# Computed substitutions in a nanobody against the ribosomal protein bS6

The target was the small ribosomal subunit protein bS6 from Thermodesulfobacteriota, a component of the bacterial ribosome; the chain used may be one domain of it. The binder was a nanobody, a single antibody domain that contacts its target largely through three loops, CDR1, CDR2 and CDR3.

Target sequence: MRRYETIYILRPTMSENEITAVIENTNTILGTEGGQMISLDKWGVRTLAYEIKKETLGYYVYCDYACDPDNVIEMERRFRIDDSVMKYMTVKLEESIDEEGIVSARGEYEAAAIAAAKRAAEASDQEEDLDEDDTLDDDDVEND

Starting nanobody sequence: EVQLVESGGGLVQAGGSLRLSCVASGITPGILYMAWYRQPPGNERDWVATIKGGYISYADSVKGRFTVSRDNAKNTLYLQMNSLEPEDTATYYCWDRIGMIWGQGTLVTVSS

Here is the predicted structure of the unmutated complex.
Amino acid sequence: MRRYETIYILRPTMSENEITAVIENTNTILGTEGGQMISLDKWGVRTLAYEIKKETLGYYVYCDYACDPDNVIEMERRFRIDDSVMKYMTVKLEESIDEEGIVSARGEYEAAAIAAAKRAAEASDQEEDLDEDDTLDDDDVEND
Amino acid sequence: EVQLVESGGGLVQAGGSLRLSCVASGITPGILYMAWYRQPPGNERDWVATIKGGYISYADSVKGRFTVSRDNAKNTLYLQMNSLEPEDTATYYCWDRIGMIWGQGTLVTVSS
């Protein structure tokens, strides 16, 4: 299987239920024939860098996954005919990934989430730090 | 208008180091979802590293040698490349996932 990431942008006016339906349908297509989701993130409504289909806002969905290339082809075919999908882009992350690689990648996302939650908890408890948001720090965070 | 400009590429001997910069203009405040890719001569773009939601992940081929960092005040993403090998020769691109925008690229050549 190959590893991909896809970002797709949904119309900003969709209900939570409509968004969930598109996400679940997309995940089903990607999961065909043993495809596996590594990470899915709802980045939410954001200002677009440029107008798309007369919208200036869009709801961003990010997914990192391993599957057969045919699953990507089918997903993108569905996106092209779905009026709720304003734009999408898929980029290959790895030419080949095995089960050990998938487990490792999932573990990296999980460890990052635990670390972020720990930093947020420590920032709440500490006396004062003007920069309580530590997302995307420089190399100082890597002094371990 | 969002633009990405990479710099810092050049010729370096194997075992050497370079630091690449990606300066972004027009970034909205908040989270930047950016990545580094590279395109070896005559090949497809390969993933190098990703910043997402406050964590960084690396392709296996560069783990331990490459480090990503940011300077939010300068709207600049960095790629510190150490222990360079000839197979690291490529045009390096930064990628902004929010804008779905690539930079123009900066060429890195690693001589043996």
């Amino acid at each position: 299987m190959r590893r991909y990431e896809t970002i797709y942008i949904l119309r900003p006016t969709m209900s939570e239920n409509e968004i969930t339906a598109v996400i679940e349908n997309t995940n089903t297509i990607l999961g065909t024939e043993g495809g596996q989701m590594i990470s899915l993130d709802k980045w939410g409504v954001r200002t677009l860098a440029y107008e798309i289909k007369k919208e200036t806002l869009g709801y961003y969905v990010y997914c990192d996954y391993a599957c057969d290339p045919d699953n990507v082809i089918e997903m993108e075919r569905r996106f092209r005919i779905d009026d709720s999908v304003m734009k999408y882009m898929t980029v290959k992350l790895e030419e080949s990934i095995d089960e050990e690689g998938i487990v490792s990648a999932r573990g990296e996302y999980e460890a990052a989430a635990i670390a972020a939650a720990k930093r947020a908890a420590e920032a709440s408890d500490q006396e004062e730090d003007l920069d309580e948001d530590d997302t995307l720090d420089d190399d100082d965070v890597e002094n371990d | 208008e969002v633009q990405l400009v990479e710099s810092g590429g050049g010729l370096v001997q194997a075992g050497g180091s370079l630091r690449l910069s990606c300066v972004a203009s027009g970034i909205t405040p908040g989270i930047l979802y950016m990545a580094w890719y590279r395109q070896p001569p005559g090949n497809e773009r390969d993933w190098v590293a990703t910043i997402k939601g406050g964590y960084i992940s690396y392709a296996d081929s560069v783990k331990g040698r490459f480090t990503v960092s940011r300077d939010n005040a300068k709207n600049t993403l960095y790629l510190q490349m150490n222990s360079l090998e000839p197979e690291d020769t490529a045009t390096y691109y930064c990628w902004d996932r929010i804008g779905m925008i690539w930079g123009q690229g900066t060429l890195v050549t690693v001589s043996s």

Residues were numbered sequentially along each chain, not by an antibody scheme. All structures and outcomes were computed, not measured: every effect reported here rests on how a structure prediction model scored the interface. Whether any of these designs binds in reality is unknown.

The site on the target was a mostly stranded surface bordered by a helix. Its strands offered aliphatic and aromatic side chains, including Ile7, Ile9, Trp43, Tyr60, Tyr62, Met89 and Val91, with charged Glu5, Arg46 and Lys92 among them. The helix contributed Glu108, Tyr109 and Ala112. In the starting model, binder CDR1 residue Tyr33 lay against target Trp43 and Arg46, CDR2 reached the helix, and CDR3 covered the strands. Binder framework residues Glu44 and Lys63 formed salt bridges with target Lys92 and Glu108. Each mutant below was compared with the template, the best design at that point.

Mutant 1. Tyr55His/Ile98Leu changed CDR2 and CDR3. Tyr55 had rested on target Tyr109 and Ala112; Ile98 had touched Trp43 and Tyr60, and its backbone hydrogen-bonded to Tyr60. The pair was predicted to be tolerated, with no real change, and the template stayed as it was. His55 met Glu108 and Ala112 instead, while Leu98 kept every contact of Ile98, probably because the two side chains are similar in size and polarity.

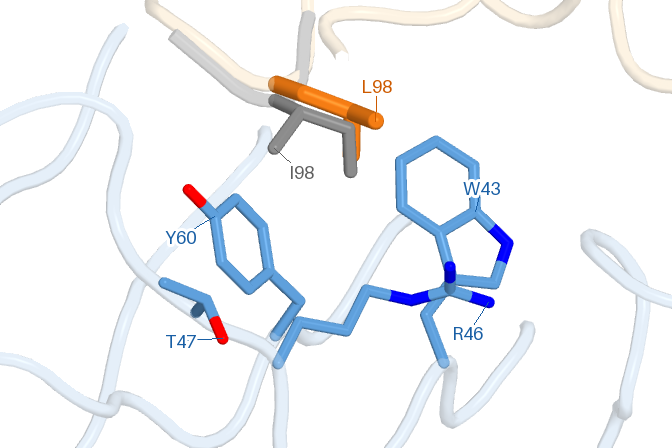
Ile98Leu near target residues Trp43, Arg46 and Tyr60, with the old side chain in gray, the new one in orange and the target's residues in blue. The close-ups each come from a single predicted structure, whose polar contacts are dashed; the text counts only contacts that most of the models share.

Mutant 2. Tyr33Ile/Gly53Gln altered CDR1 and CDR2. Tyr33 had packed against target Trp43 and Arg46 and hydrogen-bonded to Arg46; Gly53 had no lasting contact. The modelled interaction got much weaker, so the template was kept. The binder moved on the target, and neither Ile33 nor Gln53 made a stable contact. Losing the aromatic side chain beside Trp43 is a likely contributor.

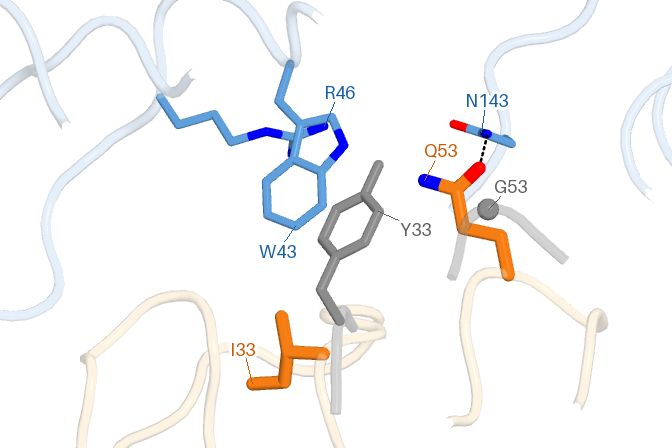
Tyr33Ile and Gly53Gln, drawn with target residues Trp43 and Arg46.

Mutant 3. Ile31Phe/Arg97Ala combined a CDR1 position without steady contacts and a CDR3 arginine. Arg97 had formed a salt bridge with target Glu5 and packed on Ile7, Trp43 and Tyr62. This mutant was predicted to be tolerated, at about the template's level, and was not carried forward. Ala97 touched only Trp43, and Phe31 still made no steady contact. The binder shifted, however, bringing its Leu32 to target Arg46, Tyr33 to Tyr62 and Trp95 to Glu5. These new contacts may have offset the lost salt bridge.

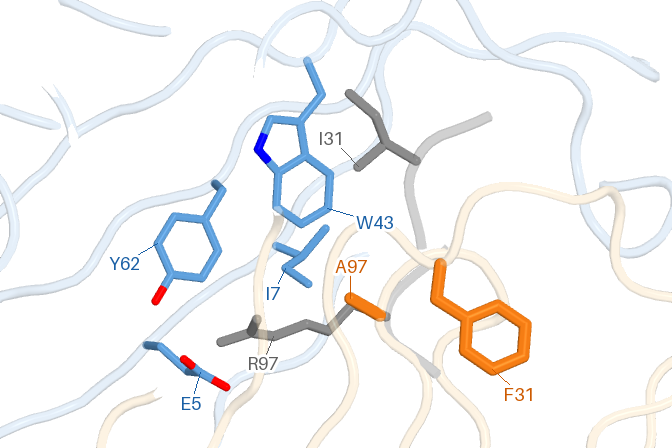
Arg97Ala and Ile31Phe, with target residues Glu5, Ile7, Trp43 and Tyr62.

Mutant 4. Tyr33Trp/Met100Phe enlarged one side chain in CDR1 and replaced another in CDR3. Tyr33 had its contacts with target Trp43 and Arg46, and Met100 sat among Ile7, Ile9, Lys87, Tyr88 and Met89. The mutant was expected to be a weaker binder, and the template did not change. Phe100 preserved all of Met100's contacts, but Trp33 kept only Trp43, and in the shifted pose Arg97 left Trp43. The greater bulk at position 33 may have disturbed the fit, though the pair was not separated.

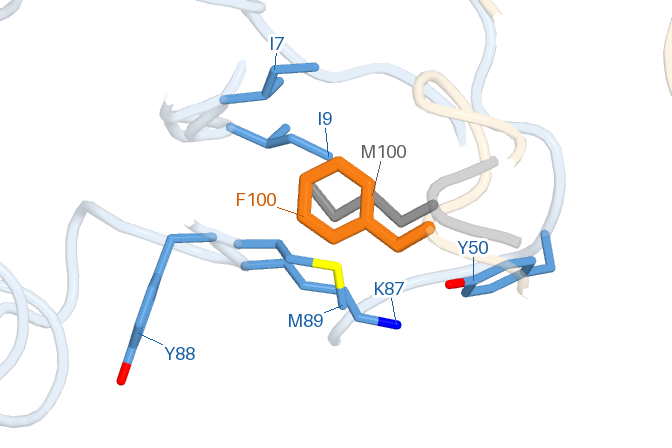
Met100Phe, surrounded by target residues Ile7, Ile9, Lys87, Tyr88 and Met89.

Mutant 5. Ile56Asn/Arg97Leu changed a CDR2 residue with no steady contact and the CDR3 arginine that bridged to target Glu5 and packed on Ile7, Trp43 and Tyr62. The combination was predicted to be advantageous, by a plain margin, and became the new template. Leu97 gave up the salt bridge but kept the packing. Asn56 remained without a steady contact, while binder Lys52 gained a hydrogen bond to target Tyr109. An uncharged, aliphatic side chain probably suits the largely nonpolar surroundings of position 97, although Ile56Asn was not tested apart.

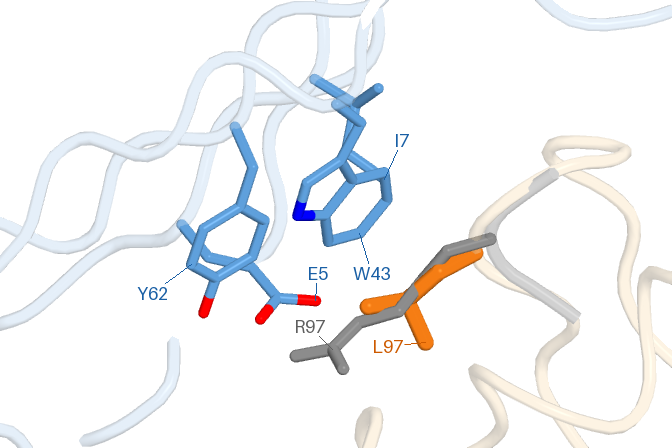
Arg97Leu, shown against target residues Glu5, Ile7, Trp43 and Tyr62.

Mutant 6. Ile31Leu/Leu32Lys/Ile98Pro placed two substitutions in CDR1, at positions without steady contacts, and one in CDR3, where Ile98 touched target Trp43 and Tyr60. The modelled interaction became weaker, and the template was retained. Pro98 reproduced the contacts of Ile98, including the backbone hydrogen bond to Tyr60, and the CDR1 changes added none. Binder Trp102 lost its contact with target Val91, but the contacts alone do not explain the decline.

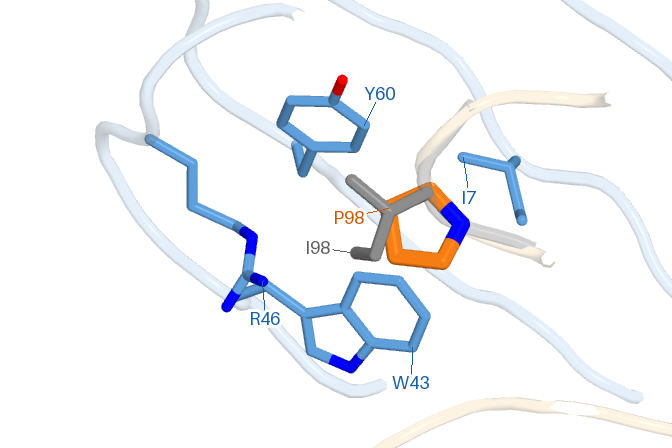
Ile98Pro beside target residues Trp43, Arg46 and Tyr60.

Mutant 7. Ile98Lys/Ile101Val affected two CDR3 residues: Ile98, lying on target Trp43 and Tyr60, and Ile101, which only grazed Tyr50. Together they were predicted to be severely damaging, leaving the template in place. Lys98 kept Trp43 and the backbone hydrogen bond to Tyr60 but came near Arg46. Val101 had no steady contact, the binder shifted, and Leu97 lost Tyr62. Repulsion between the positive charges of binder Lys98 and target Arg46 is a plausible cause.

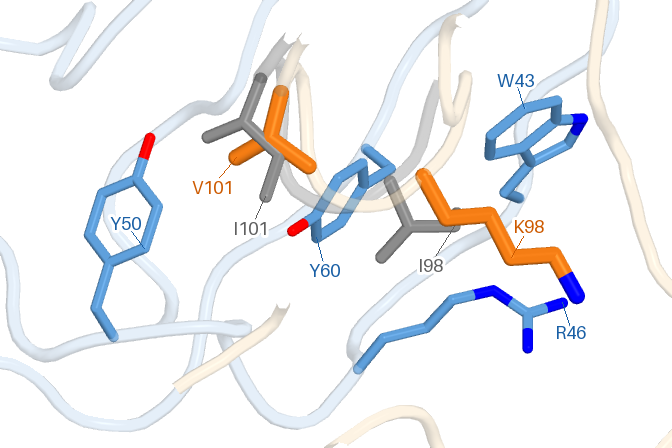
Ile98Lys and Ile101Val, with target residues Trp43, Arg46, Tyr50 and Tyr60.

Mutant 8. Tyr55Leu/Ile98Phe removed an aromatic side chain from CDR2 and introduced one into CDR3. Tyr55 had covered target Tyr109 and Ala112; Ile98 had contacted Trp43 and Tyr60. A much weaker binder was expected, and the template was unaltered. Leu55 met Glu108 and Tyr109. Phe98 reached Arg46 as well as Trp43 and Tyr60, but its backbone hydrogen bond to Tyr60 was gone, as was the salt bridge from binder Lys63 to target Glu108. The larger side chain at 98 may have fitted poorly, but Tyr55Leu could also have contributed.

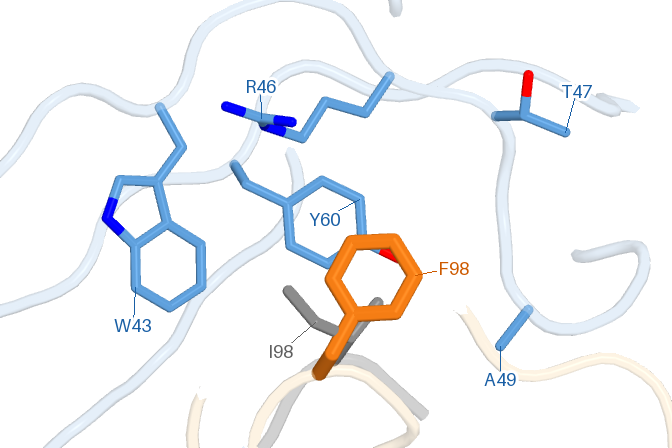
Ile98Phe among target residues Trp43, Arg46, Ala49 and Tyr60.

Mutant 9. Tyr33Lys/Leu97Val changed CDR1 and CDR3. In the template, Tyr33 lay on target Trp43, and Leu97 touched Ile7, Trp43 and Tyr62. The modelled interaction got far weaker, and neither substitution was carried forward. Lys33 retained Trp43 and gained packing and a hydrogen bond with Tyr62, while Val97 lost Tyr62. Elsewhere, binder Lys52 lost packing on Tyr62 and Tyr55 lost Tyr109. These losses may account for the drop, but the responsible substitution cannot be identified.

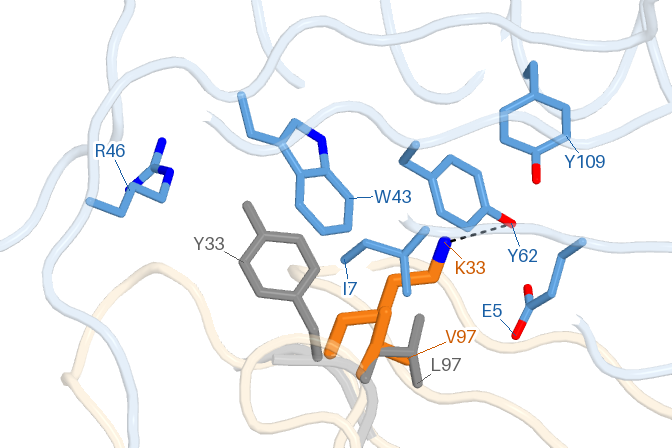
Leu97Val and Tyr33Lys, with target residues Ile7, Trp43, Tyr62 and Tyr109.

Mutant 10. Ile98Pro/Gly99Asp altered neighbouring CDR3 residues. Ile98 had packed on target Trp43 and Tyr60 with a backbone hydrogen bond to Tyr60, and the backbone of Gly99 had hydrogen-bonded to Tyr50. The pair was predicted to be tolerated, essentially matching the template, which stayed in use. Both backbone hydrogen bonds survived, but Pro98 lost its packing. Binder Ile31 now touched Trp43 and Arg46, and Tyr33 touched Tyr62; Val2 lost Ala49 and Lys52 lost Tyr62. The gains may have balanced the losses.

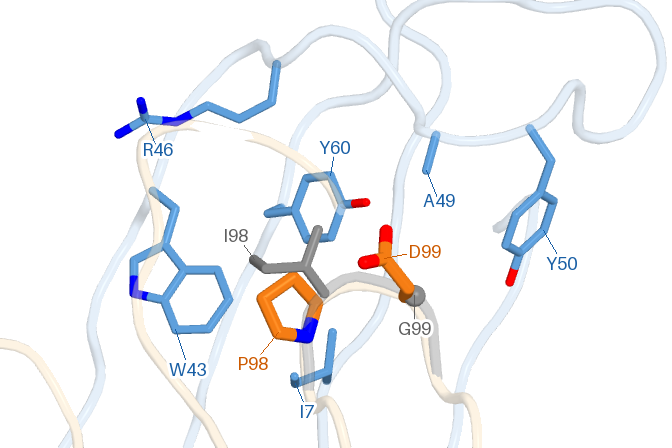
Ile98Pro and Gly99Asp, near target residues Trp43, Ala49, Tyr50 and Tyr60.

Mutant 11. Gly26Asn/Trp95Phe/Met100Gln joined a CDR1 position without steady contacts to two CDR3 positions at the strands. Trp95 had lain on target Met89 and Val91, and Met100 on Ile7, Ile9, Lys87, Tyr88 and Met89. This mutant was predicted to be strongly damaging, and the template remained. The model gave no reliable placement, so new contacts could not be read. Polar Gln100 probably suited the nonpolar part of this surface less well than methionine, but the three effects cannot be separated.

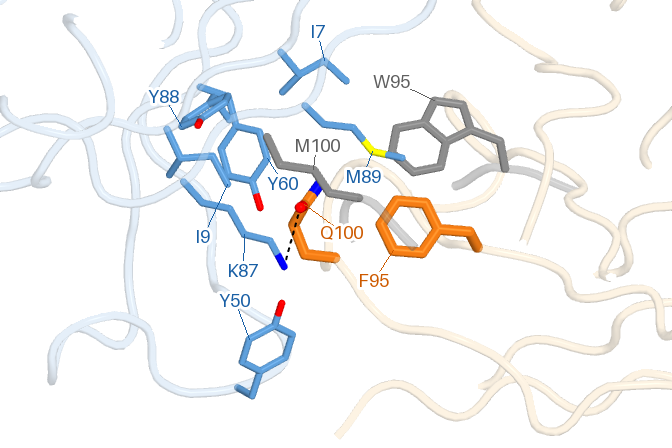
Met100Gln and Trp95Phe, with target residues Ile7, Ile9, Lys87, Tyr88 and Met89.

Mutant 12. Tyr55Arg/Ile98Thr introduced a charge in CDR2 and a smaller, polar side chain in CDR3. Tyr55 had rested on target Tyr109 and Ala112, and Ile98 on Trp43 and Tyr60. The mutant was expected to bind far more weakly, so the template was preserved. Arg55 formed a salt bridge with Asp64 and a hydrogen bond with Tyr109, but also approached Arg3. Thr98 lost Trp43. The binder shifted, Lys63 lost its salt bridge with Glu108, and Leu97 lost Trp43 and Tyr62. The new polar contacts apparently did not compensate for this disruption.

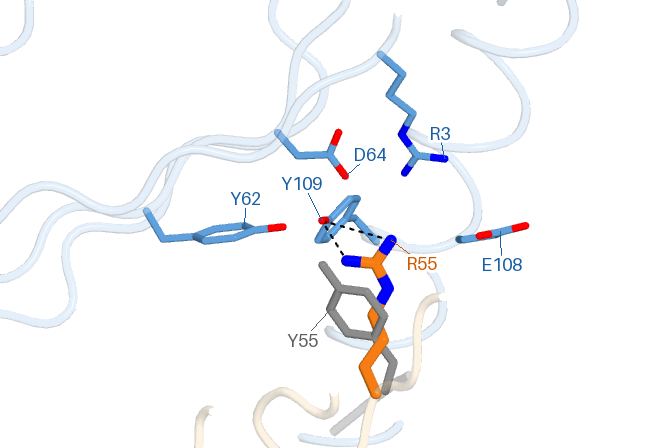
Tyr55Arg, with the old binder laid onto the new pose and target residues Arg3, Asp64, Glu108 and Tyr109 drawn.

Mutant 13. Tyr33His/Lys52Met/Asn56Ile changed CDR1 and two CDR2 positions. Tyr33 had touched target Trp43; Lys52 had packed on Trp43, Tyr62 and Tyr109 and hydrogen-bonded to both tyrosines; Asn56 had no steady contact. The modelled interaction became plainly stronger, and all three substitutions entered the new template. His33 kept Trp43, and Met52 kept Lys52's packing without its hydrogen bonds. Ile56 lightly approached Glu108, to which binder Ser57 gained a hydrogen bond. An uncharged side chain at 52 may suit this aromatic cluster better, though no substitution was isolated.

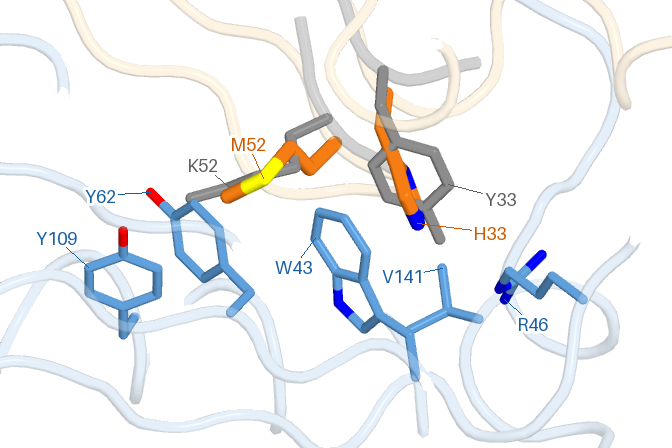
Lys52Met and Tyr33His, close to target residues Trp43, Arg46, Tyr62 and Tyr109.

Mutant 14. Tyr55Val/Leu97Phe reduced a CDR2 side chain and enlarged one in CDR3. Tyr55 had contacted target Glu108, Tyr109 and Ala112, while Leu97 had contacted Ile7, Trp43 and Tyr62. Together the changes were predicted to be highly damaging, and the template was not replaced. The modelled placement was too uncertain to interpret. Loss of the aromatic ring at 55 may have weakened the hold on the helix, but the contacts cannot settle the matter.

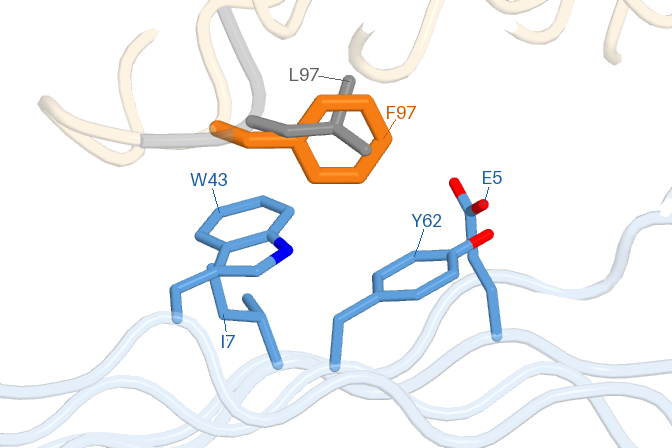
Leu97Phe, with target residues Glu5, Ile7, Trp43 and Tyr62.

Mutant 15. Tyr55Met/Leu97Trp acted on the same two positions, with the same template contacts to the helix and strands. A far weaker binder was again expected, and the template persisted. Met55 retained target Tyr109 and Ala112 but lost Glu108. Trp97 kept Leu97's neighbours and added Glu5 and Val91, yet the binder shifted and Ile98 lost Arg46 and Tyr60. The bulk of Trp97 may have pushed the loop out of place.

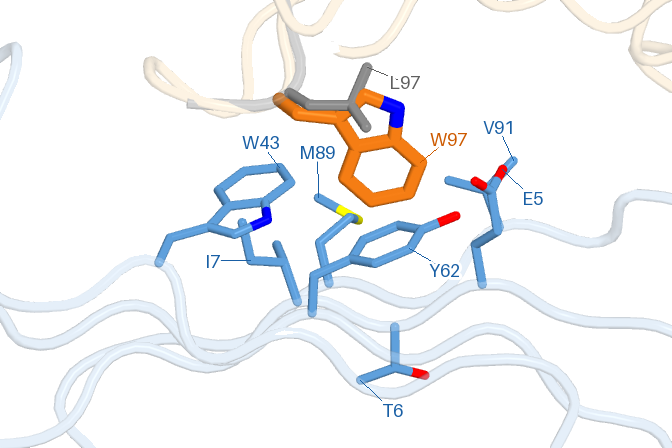
Leu97Trp, surrounded by target residues Glu5, Ile7, Trp43, Tyr62 and Val91.

Mutant 16. Ile98Leu/Gly99Ala changed adjacent CDR3 residues. Ile98 had packed on target Trp43, Arg46 and Tyr60, with its backbone hydrogen-bonded to Tyr60; Gly99 had only a marginal contact with Ala49. The pair was predicted to be advantageous, again plainly, and became the template. Leu98 lost Arg46 but kept its other contacts, and the backbone of Ala99 hydrogen-bonded to Tyr50. That added bond may have helped, although the two substitutions were not separated.

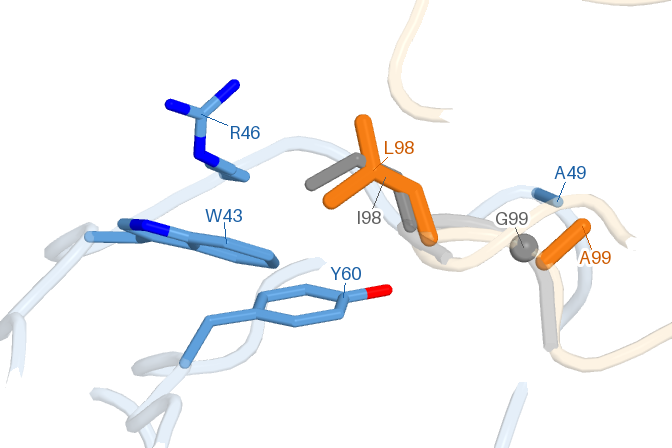
Ile98Leu and Gly99Ala, beside target residues Trp43, Arg46, Ala49 and Tyr60.

Mutant 17. Gly54Asp/Leu97Tyr put an acid in CDR2 and an aromatic residue in CDR3. Gly54 had lightly brushed target Ala112 and Arg119; Leu97 had packed on Ile7, Trp43 and Tyr62. The result was predicted to be tolerated, without meaningful gain, and the template stood. Asp54 formed a salt bridge with Arg119, and its side chain hydrogen-bonded to the backbone of Ala116. Tyr97 kept the earlier packing and added packing and a hydrogen bond with Glu5. Binder Met100 lost Met89, which may have offset some of these gains.

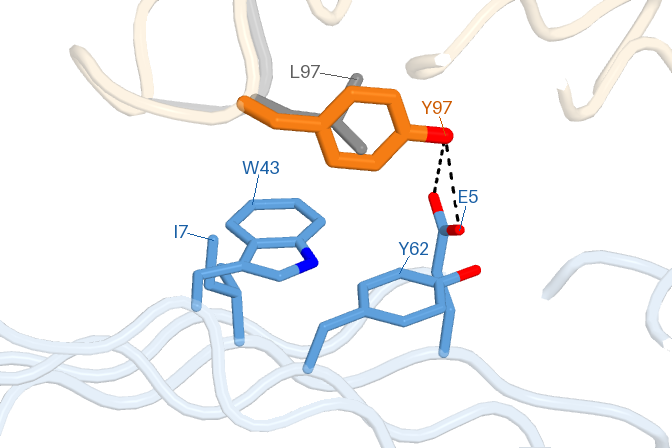
Leu97Tyr, near target residues Glu5, Ile7, Trp43 and Tyr62.

Mutant 18. His33Tyr/Leu97Phe affected CDR1 and CDR3. His33 had touched target Trp43, and Leu97 had touched Ile7, Trp43 and Tyr62. The modelled interaction was much weaker, and the template was left unchanged. Tyr33 regained packing and a hydrogen bond with Arg46, and binder Tyr37 hydrogen-bonded to Glu5. Phe97, however, lost Ile7 and packed on Glu5. Placing a nonpolar ring against that acid may have been unfavorable.

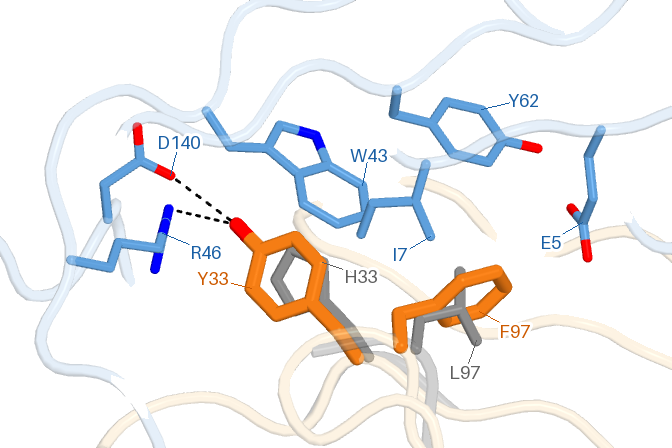
Leu97Phe and His33Tyr, with target residues Glu5, Ile7, Trp43, Arg46 and Tyr62.

The template from mutant 16 was therefore the best design overall. Relative to the start it carried Tyr33His/Lys52Met/Arg97Leu/Ile98Leu/Gly99Ala, position 56 having returned to isoleucine. It was predicted to be a far stronger binder than the starting nanobody, with a confidently modelled interface.

Final nanobody sequence: EVQLVESGGGLVQAGGSLRLSCVASGITPGILHMAWYRQPPGNERDWVATIMGGYISYADSVKGRFTVSRDNAKNTLYLQMNSLEPEDTATYYCWDLLAMIWGQGTLVTVSS

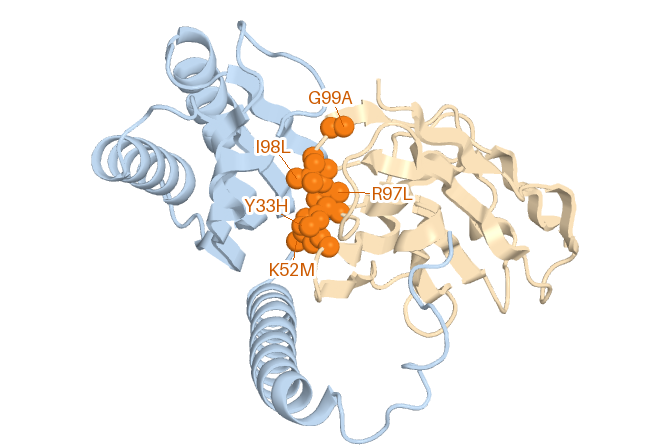
The whole final complex, with the target in pale blue, the binder in pale orange and the side chains that differ from the start as orange spheres.

The predictions favored a binder that covers the target's strands with nonpolar CDR3 side chains and holds the neighbouring helix through CDR2. At binder position 97, facing target Ile7, Trp43 and Tyr62, leucine was favored. Alanine and tyrosine were tolerated in their combinations, whereas valine, phenylalanine and tryptophan appeared only in much weaker mutants. Position 98, against Trp43 and Tyr60, favored isoleucine or leucine. Lysine, threonine and phenylalanine accompanied large losses there, and proline gave mixed results. Alanine at 99 was part of an improvement, and aspartate there was tolerated.

Position 33 favored a ring beside target Trp43: histidine was present in the best design, but tyrosine also served in earlier templates. Isoleucine, lysine and tryptophan all coincided with weaker predictions. At 52, methionine's uncharged, flexible side chain appeared to suit Trp43, Tyr62 and Tyr109. Tyrosine at 55 was the safest choice facing the helix; histidine was tolerated, but leucine, arginine, valine and methionine came with large losses. Trp95 and Met100 are best retained over the strands, as their tested replacements occurred only in weaker mutants.

The framework salt bridges from binder Glu44 to target Lys92 and from Lys63 to Glu108 also merit keeping, although neither residue was substituted. The main things to avoid are positive charge near target Arg46, excess bulk at 98, and new polar contacts bought by displacing the loops. Because substitutions were always made together, these remain preferences of the predictions, not proven effects of single residues.